Engineer: The target is prephenate dehydrogenase from Alteromonadaceae, possibly just one domain of it: MNQVIDSLKQNLQLLYRKALDADARLDQLSAQGKGKFQQIFPAHAGFGTDNTRFSPYVAEVAEQVLQIEQAIDTPEPELIADTVKKMELLFSTLANFSASLKS

The starting binder is a 125-residue nanobody: QVQLQESGGGLVQAGGSLRLSCAASGRTDLVFAMGWFRQAPGKEREFVATINLINGKTYYTDSVKGRFTISRDNAKNTVYLQMNSLKPDDTAVYYCAAGFADYDNYDKASKYRYWGQGTQVTVSS

Structure prediction before any mutation:
Amino acid sequence: MNQVIDSLKQNLQLLYRKALDADARLDQLSAQGKGKFQQIFPAHAGFGTDNTRFSPYVAEVAEQVLQIEQAIDTPEPELIADTVKKMELLFSTLANFSASLKS
Amino acid sequence: QVQLQESGGGLVQAGGSLRLSCAASGRTDLVFAMGWFRQAPGKEREFVATINLINGKTYYTDSVKGRFTISRDNAKNTVYLQMNSLKPDDTAVYYCAAGFADYDNYDKASKYRYWGQGTQVTVSS
């Protein structure tokens, strides 16, 4: 369990860095009048957050990592799986966003 | 568990300056932002300033822009609030807060997990 939590924290720190960089680029595009951005994820993706920027979604995942760390007993397997899924969605979407900037 | 210790409050005349410090200790690996809130008697706690510890970006409430500067010393896990041109309306207990910051929630107290006990700032006319 501690190894899983440490891995989640390491990935979270990397994810936060990528999200903050992406949000800065989105701010630059918005300041140039490049239109209005849609929400990063649709509601059925499982996030409670509804935002046109990445870092609020990473903050939601950070709260889930904290819940996993604070569990007195073994955390619910579904919480761990949901956390990993959300991290994978965020990494993938950030990579696609970064790739789209090269066109 | 993260502990926050404020210092630097006191009594100052209007137009004067104070520098607040907040030192963080303990498990700081999920502390991505540190900032300041304040609460005057009979009022709600309000956002003052925050700094993102990952990218260095700073945010301020409108009433303190140009007068207050938030900064950090990563070697000491410490943030500072330099308060210049103080007004009687700045009188409050100033609380250090630590947690997460993002574009929509940097000014939301509910997004800061850890809090100091507060330091009194009193600005006399």

Where do they meet?

Analyst: On a mostly helical surface. All structures and outcomes here are computed predictions, with no assay behind them. The binder's CDR1 loop lies against target K9, Q13 and Y16, and CDR2 against R17 and L20. CDR3 stretches from target D27 and the loop residues N51 and R53 to the helix bearing S55, A62, E63 and L66. Numbering is sequential along each chain, without an antibody scheme.

Engineer: Does binding go down after the binder mutation A101F, in CDR3?

Analyst: Yes, it is predicted to go down. The alanine only grazes target Y16, and with phenylalanine the binder has no reliable placement. There may be too little room for a ring.

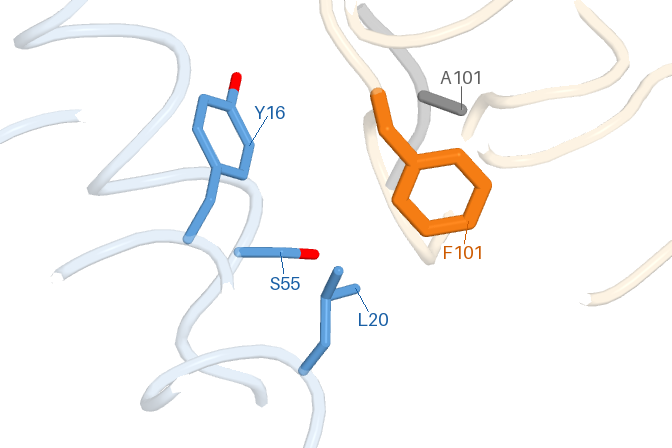
A101F beside target Y16, L20 and S55, with the old side chain gray, the new one orange and target residues blue. Dashes in these pictures mark polar contacts in a single prediction; the text goes by what most predictions agree on, which may be fewer bonds.

Engineer: What is the effect of L30V, in CDR1?

Analyst: Negative, by prediction. Leucine rests against target K9, whereas the valine variant has no dependable pose. The shorter side chain may fail to reach the lysine's hydrocarbon stem.

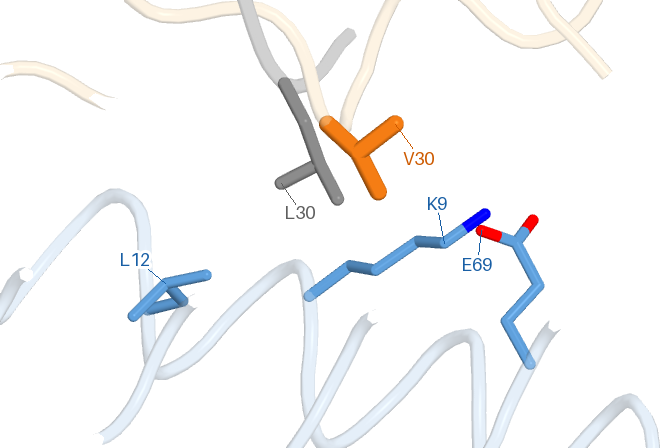
L30V with target K9, L12 and E69.

Engineer: Is F32I, also in CDR1, worth making?

Analyst: Probably not, as binding is predicted to fall. Phenylalanine lies against target Q13 and Y16, and with isoleucine the docking is uncertain. A branched chain may be a poor substitute for that flat face.

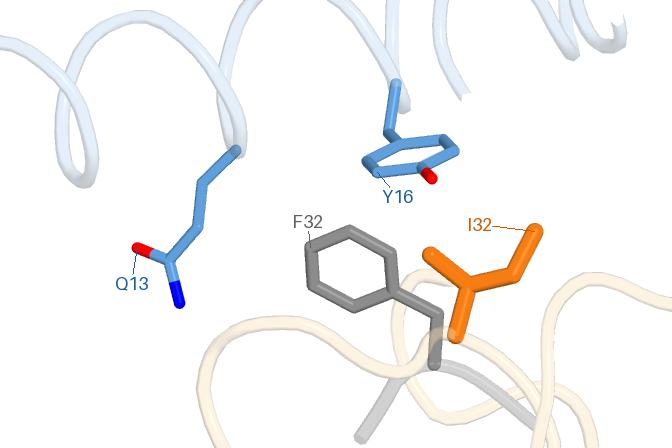
F32I with target Q13 and Y16.

Engineer: True or false: the CDR3 variant D102N binds about as well as the baseline, our best design so far?

Analyst: False, it is predicted to bind worse. Aspartate sits against target S55 and P56, and asparagine yields no trustworthy pose. Their shapes are similar, so the lost charge may matter, although no salt bridge explains it.

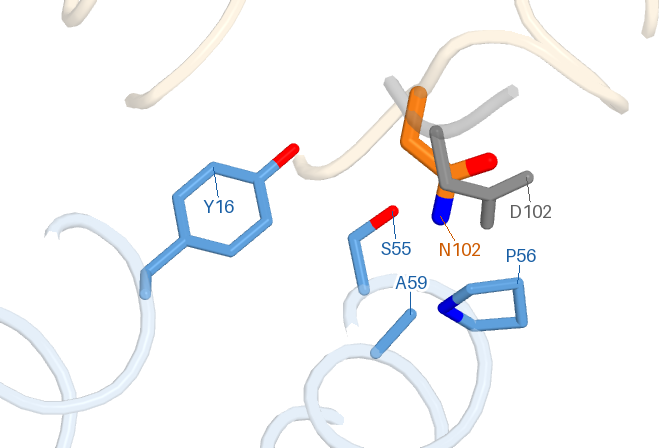
D102N with target Y16, S55, P56 and A59.

Engineer: Is binding worse or better with Y103M, in CDR3?

Analyst: Neither, the prediction is about level. Tyrosine hydrogen-bonds to target D27 and leans on D27 and R53, while methionine merely brushes S55. Binder D104 gains a salt bridge to target R53, which may compensate. The starting design remains the baseline.

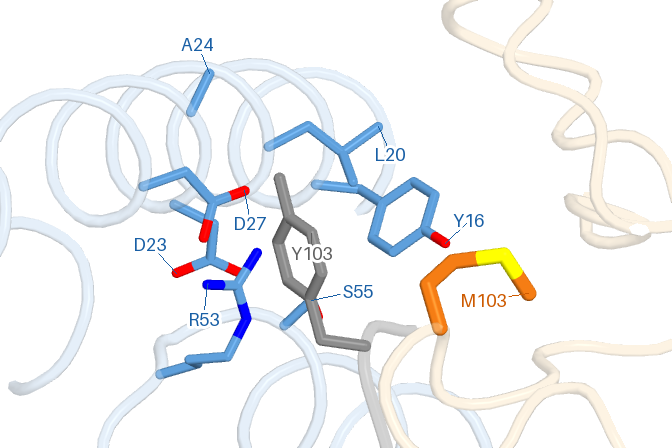
Y103M with target D27, R53 and S55 among the surrounding residues.

Engineer: How does R113H, in CDR3, change affinity?

Analyst: It raises predicted affinity, so this variant becomes the baseline. Arginine's salt bridge to target E63 gives way to a histidine hydrogen bond, and contact with target L66 persists. Perhaps the compact ring serves both neighbors with less flexibility to lose.

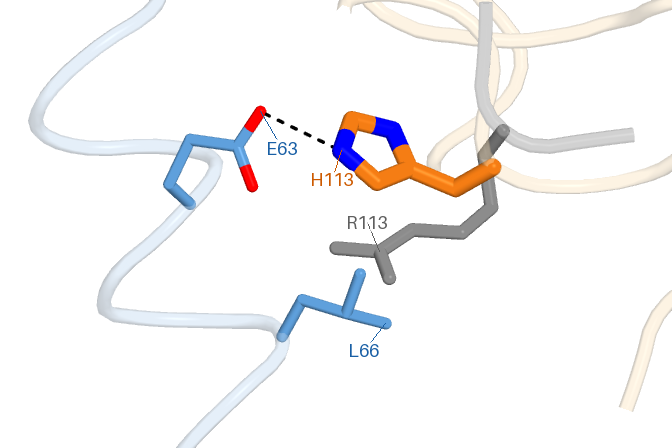
R113H with target E63 and L66.

Engineer: Does binding drop with F100R, in CDR3?

Analyst: Yes, the predicted drop is large. Phenylalanine covers target A62 and E63, and the arginine variant cannot be placed with confidence. Despite the nearby glutamate, this spot seems to need nonpolar packing more than a positive charge.

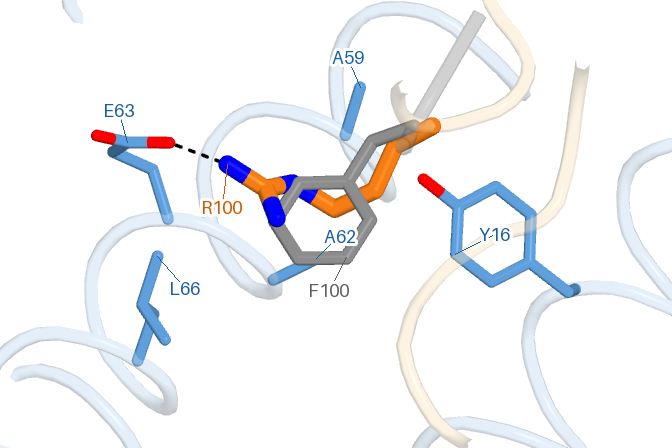
F100R with target Y16, A59, A62, E63 and L66.

Engineer: Briefly, what is the effect of F32M?

Analyst: Strongly negative in the prediction. In this baseline the ring touches target L12, Q13 and Y16, and methionine leaves the complex ill-defined. Being hydrophobic is apparently not enough, and the ring's rigidity may count.

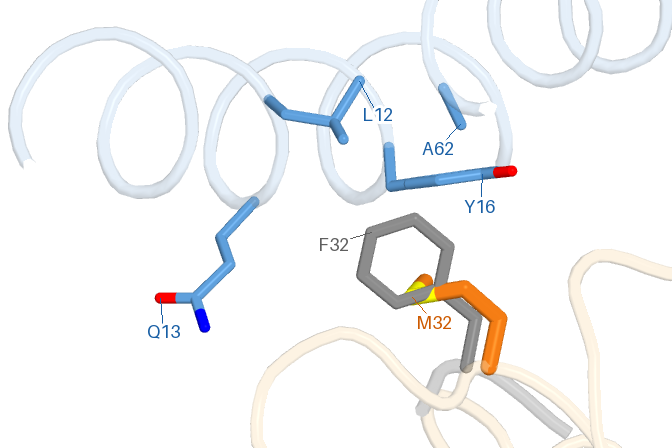
F32M with target L12, Q13, Y16 and A62.

Engineer: What about H113Q? Is it worthwhile?

Analyst: Probably not, since weaker binding is expected. Histidine hydrogen-bonds to target E63 and rests on L66. Glutamine can also donate a hydrogen bond, yet gives no convincing pose, suggesting that this ability alone is insufficient.

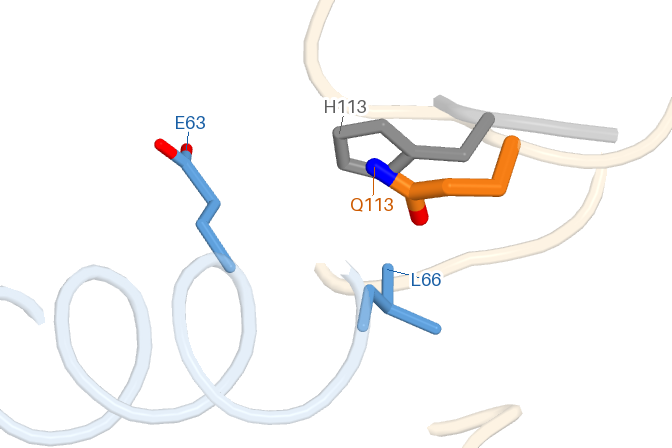
H113Q with target E63 and L66.

Engineer: Suppose I claim that Y103F and the baseline bind about equally. True or false?

Analyst: False, the variant's modelled binding is worse. Tyrosine hydrogen-bonds to target D27, contacts R53 and P56, and has a backbone hydrogen bond with S55. Phenylalanine, lacking the hydroxyl, lies against target L20 instead.

Binder D104 trades its hydrogen bond to target N51 for a salt bridge to R53. Binder I54 loses its backbone hydrogen bond with target R17, and binder H113 comes off target L66. The cost may lie in this wider shift.

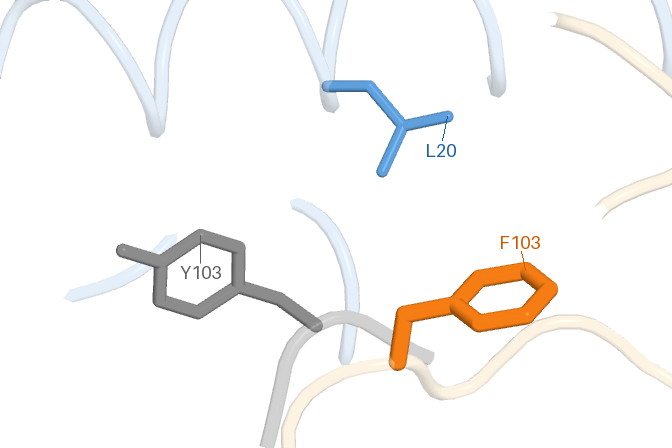
Y103F near target L20, with the old binder laid onto the new pose.

Engineer: Is binding better or worse with D102Y?

Analyst: Worse, as computed. Aspartate touches target S55, P56 and A59, but tyrosine keeps only A59. Together with the asparagine variant, this suggests a preference for a small, acidic side chain.

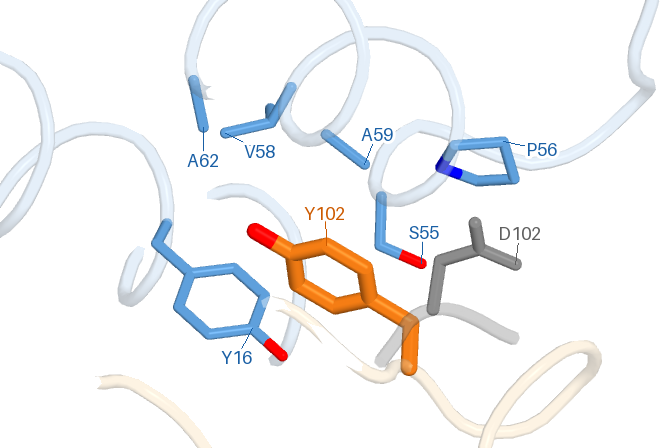
D102Y with target S55, P56, A59 and their neighbors.

Engineer: What does Y103R do to affinity?

Analyst: It is expected to leave it about unchanged, so the baseline keeps tyrosine. Arginine replaces the hydrogen bond to target D27 with a salt bridge, but lies against the positively charged target R53. Attraction and repulsion may cancel. Meanwhile, binder F32 gains contact with target A62 and loses Q13.

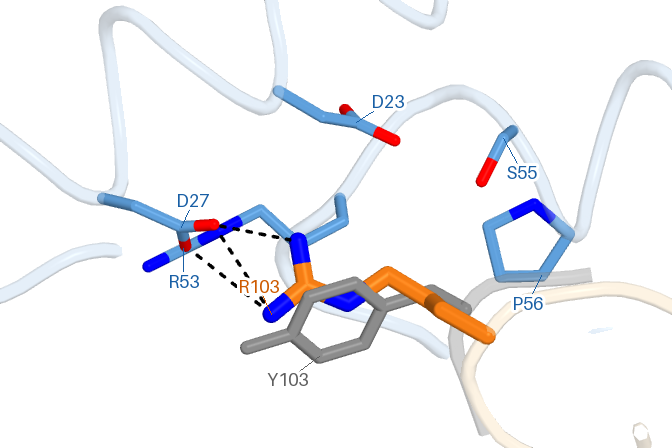
Y103R with target D23, D27, R53, S55 and P56.

Engineer: After Y103G, does binding go down?

Analyst: No, it stays level in the prediction, and the baseline stands. Glycine keeps none of tyrosine's contacts with target D27, R53, S55 and P56, and makes no lasting ones of its own. The contacts don't explain why this is tolerated when phenylalanine is not.

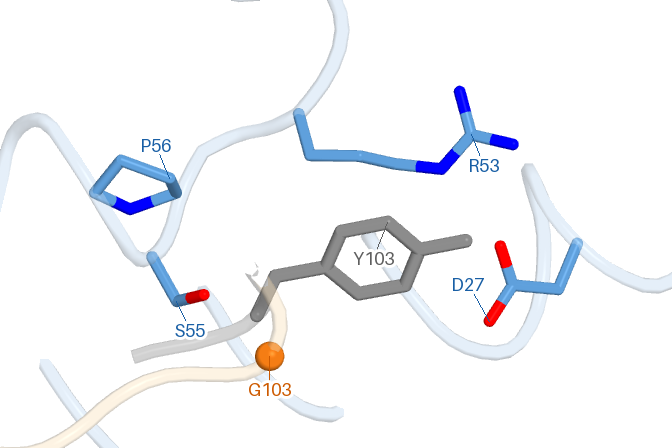
Y103G with target D27, R53, S55 and P56.

Engineer: Can you give me the effect of F32V?

Analyst: Negative, as modelled. Without the ring against target L12, Q13 and Y16, no clear binding arrangement emerges. Valine, isoleucine and methionine all fall short, which points to a need for a broad aromatic surface.

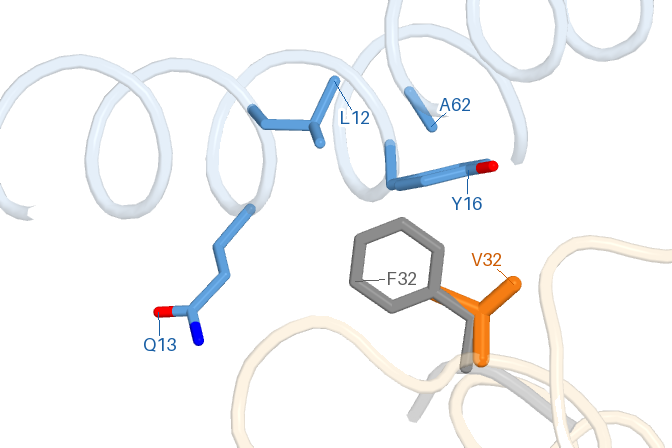
F32V with target L12, Q13, Y16 and A62.

Engineer: Would H113L be worth it?

Analyst: Probably not, as binding is predicted to fall steeply. Leucine could in principle suit target L66, but cannot replace histidine's hydrogen bond to E63, and the pose is unresolved. Taken with glutamine, it suggests that both polarity and shape matter here.

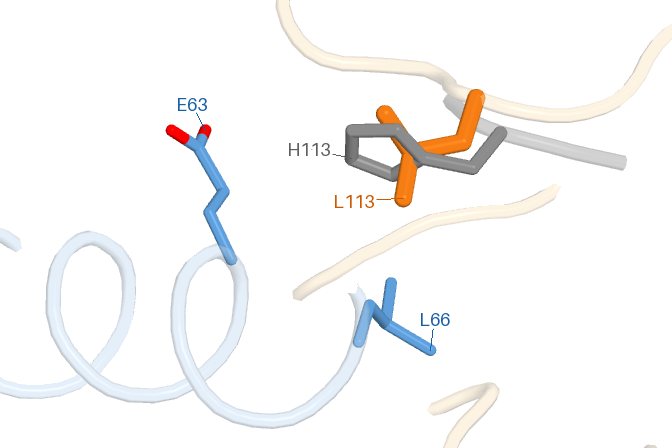
H113L with target E63 and L66.

Engineer: True or false: I54Y, in CDR2, binds about the same as the baseline?

Analyst: False, it is predicted to bind far better and becomes the baseline, retaining H113. Isoleucine contacts target Y16, R17 and L20, with a backbone hydrogen bond to R17. Tyrosine lacks that bond but covers the same residues plus Q13.

Binder F32 also leaves target Q13 and gains V58, A59 and A62, while binder D29 loses its packing and salt bridge with target K9. The larger ring and the added nonpolar contacts of F32 plausibly outweigh those losses.

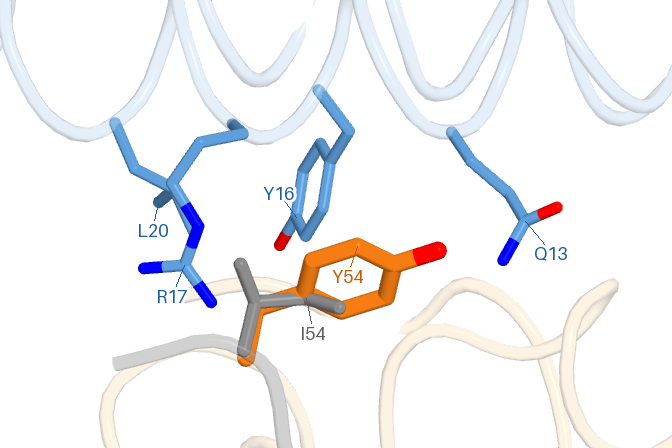
I54Y with target Q13, Y16, R17 and L20.

Engineer: How does Y103R change affinity on this baseline?

Analyst: It raises computed affinity and is carried forward. Here tyrosine hydrogen-bonds to target N51 rather than D27, and rests on R53 and P56. Arginine keeps that packing and forms salt bridges with both target D23 and D27, though it is still near the like charge of R53. Reaching both aspartates may be why a previously neutral mutation now helps.

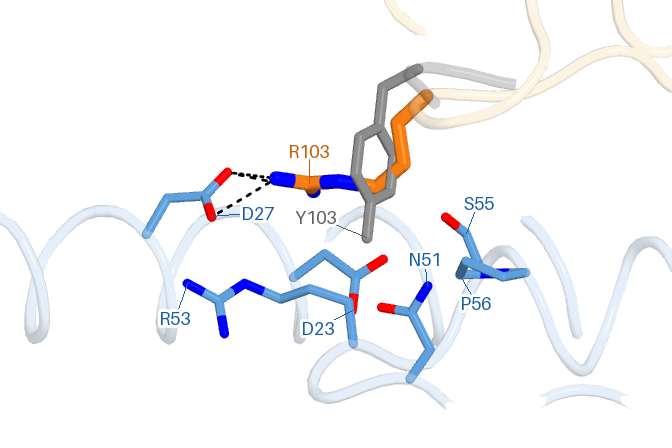
Y103R with target D23, D27, N51, R53, S55 and P56.

Engineer: Does N52D, in CDR2, make binding worse or better?

Analyst: Neither, predicted binding is about the same, so asparagine stays. Both residues hydrogen-bond to target Y16. Aspartate also presses against it, and binder D102 gains contact with target A59, without evident benefit. The shared hydrogen bond may be what counts.

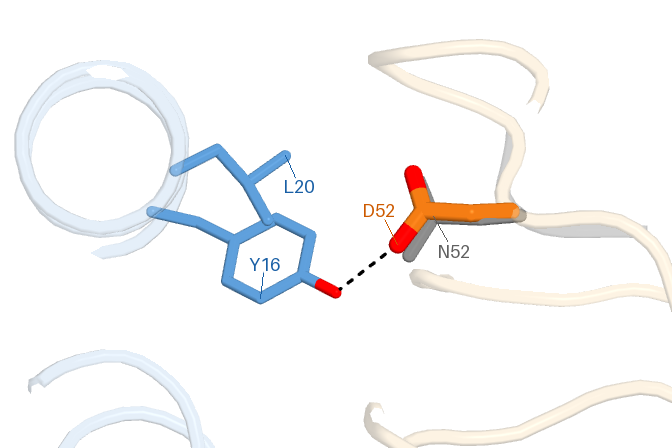
N52D with target Y16 and L20.

Engineer: Does binding fall with F100Y?

Analyst: Yes, it is predicted to fall sharply. Phenylalanine nestles against target A62, E63 and L66, while the tyrosine variant finds no credible fit. The added hydroxyl may crowd the patch or be buried without a partner.

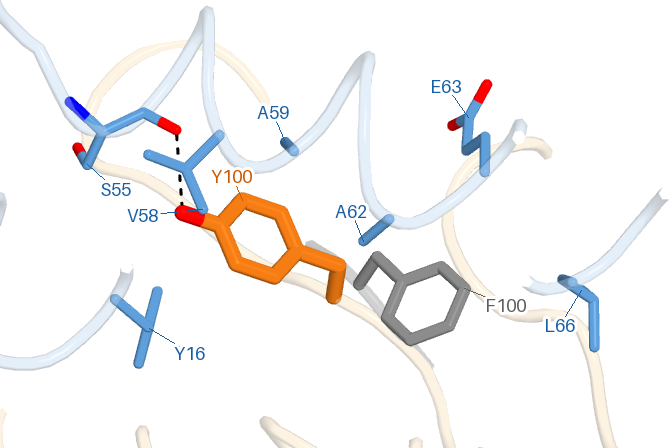
F100Y with target A62, E63, L66 and nearby residues.

Engineer: Which design is best overall?

Analyst: The one combining I54Y, Y103R and R113H. It is predicted to bind far better than the start, with a confidently modelled interface: QVQLQESGGGLVQAGGSLRLSCAASGRTDLVFAMGWFRQAPGKEREFVATINLYNGKTYYTDSVKGRFTISRDNAKNTVYLQMNSLKPDDTAVYYCAAGFADRDNYDKASKYHYWGQGTQVTVSS

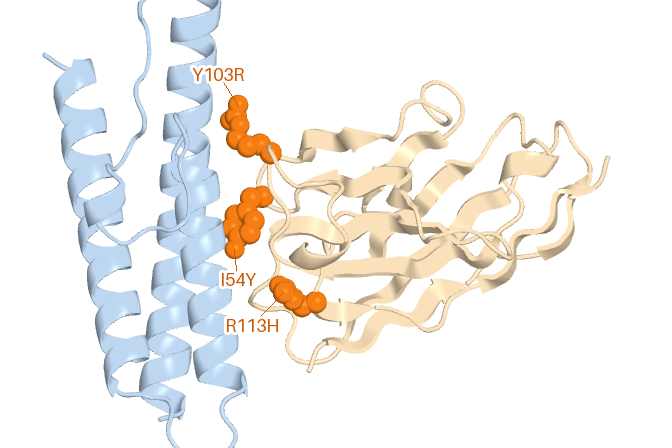
The final complex, with the target pale blue, the binder pale orange and side chains that differ from the start as orange spheres.

Engineer: So what does this target want from a binder?

Analyst: The predictions favor an aromatic core: binder F32 against target L12, Y16, V58, A59 and A62, binder Y54 over target Y16, R17 and L20, and binder F100 on target A62, E63 and L66.

Around it, they favor matched polar groups. Binder H113 hydrogen-bonds to target E63 while touching L66, and the small, acidic binder D102 hydrogen-bonds to target Y16 and S55. Binder position 52 accepts asparagine or aspartate opposite target Y16. Position 103 is fairly tolerant, but with Y54 present it does better as arginine, bridging target D23 and D27.

They argue against aliphatic replacements at binder position 32, arginine or tyrosine at 100, and glutamine or leucine at 113. Valine at 30, phenylalanine at 101 or 103, and asparagine or tyrosine at 102 are also disfavored, though each verdict comes from a particular baseline and may shift when other residues change.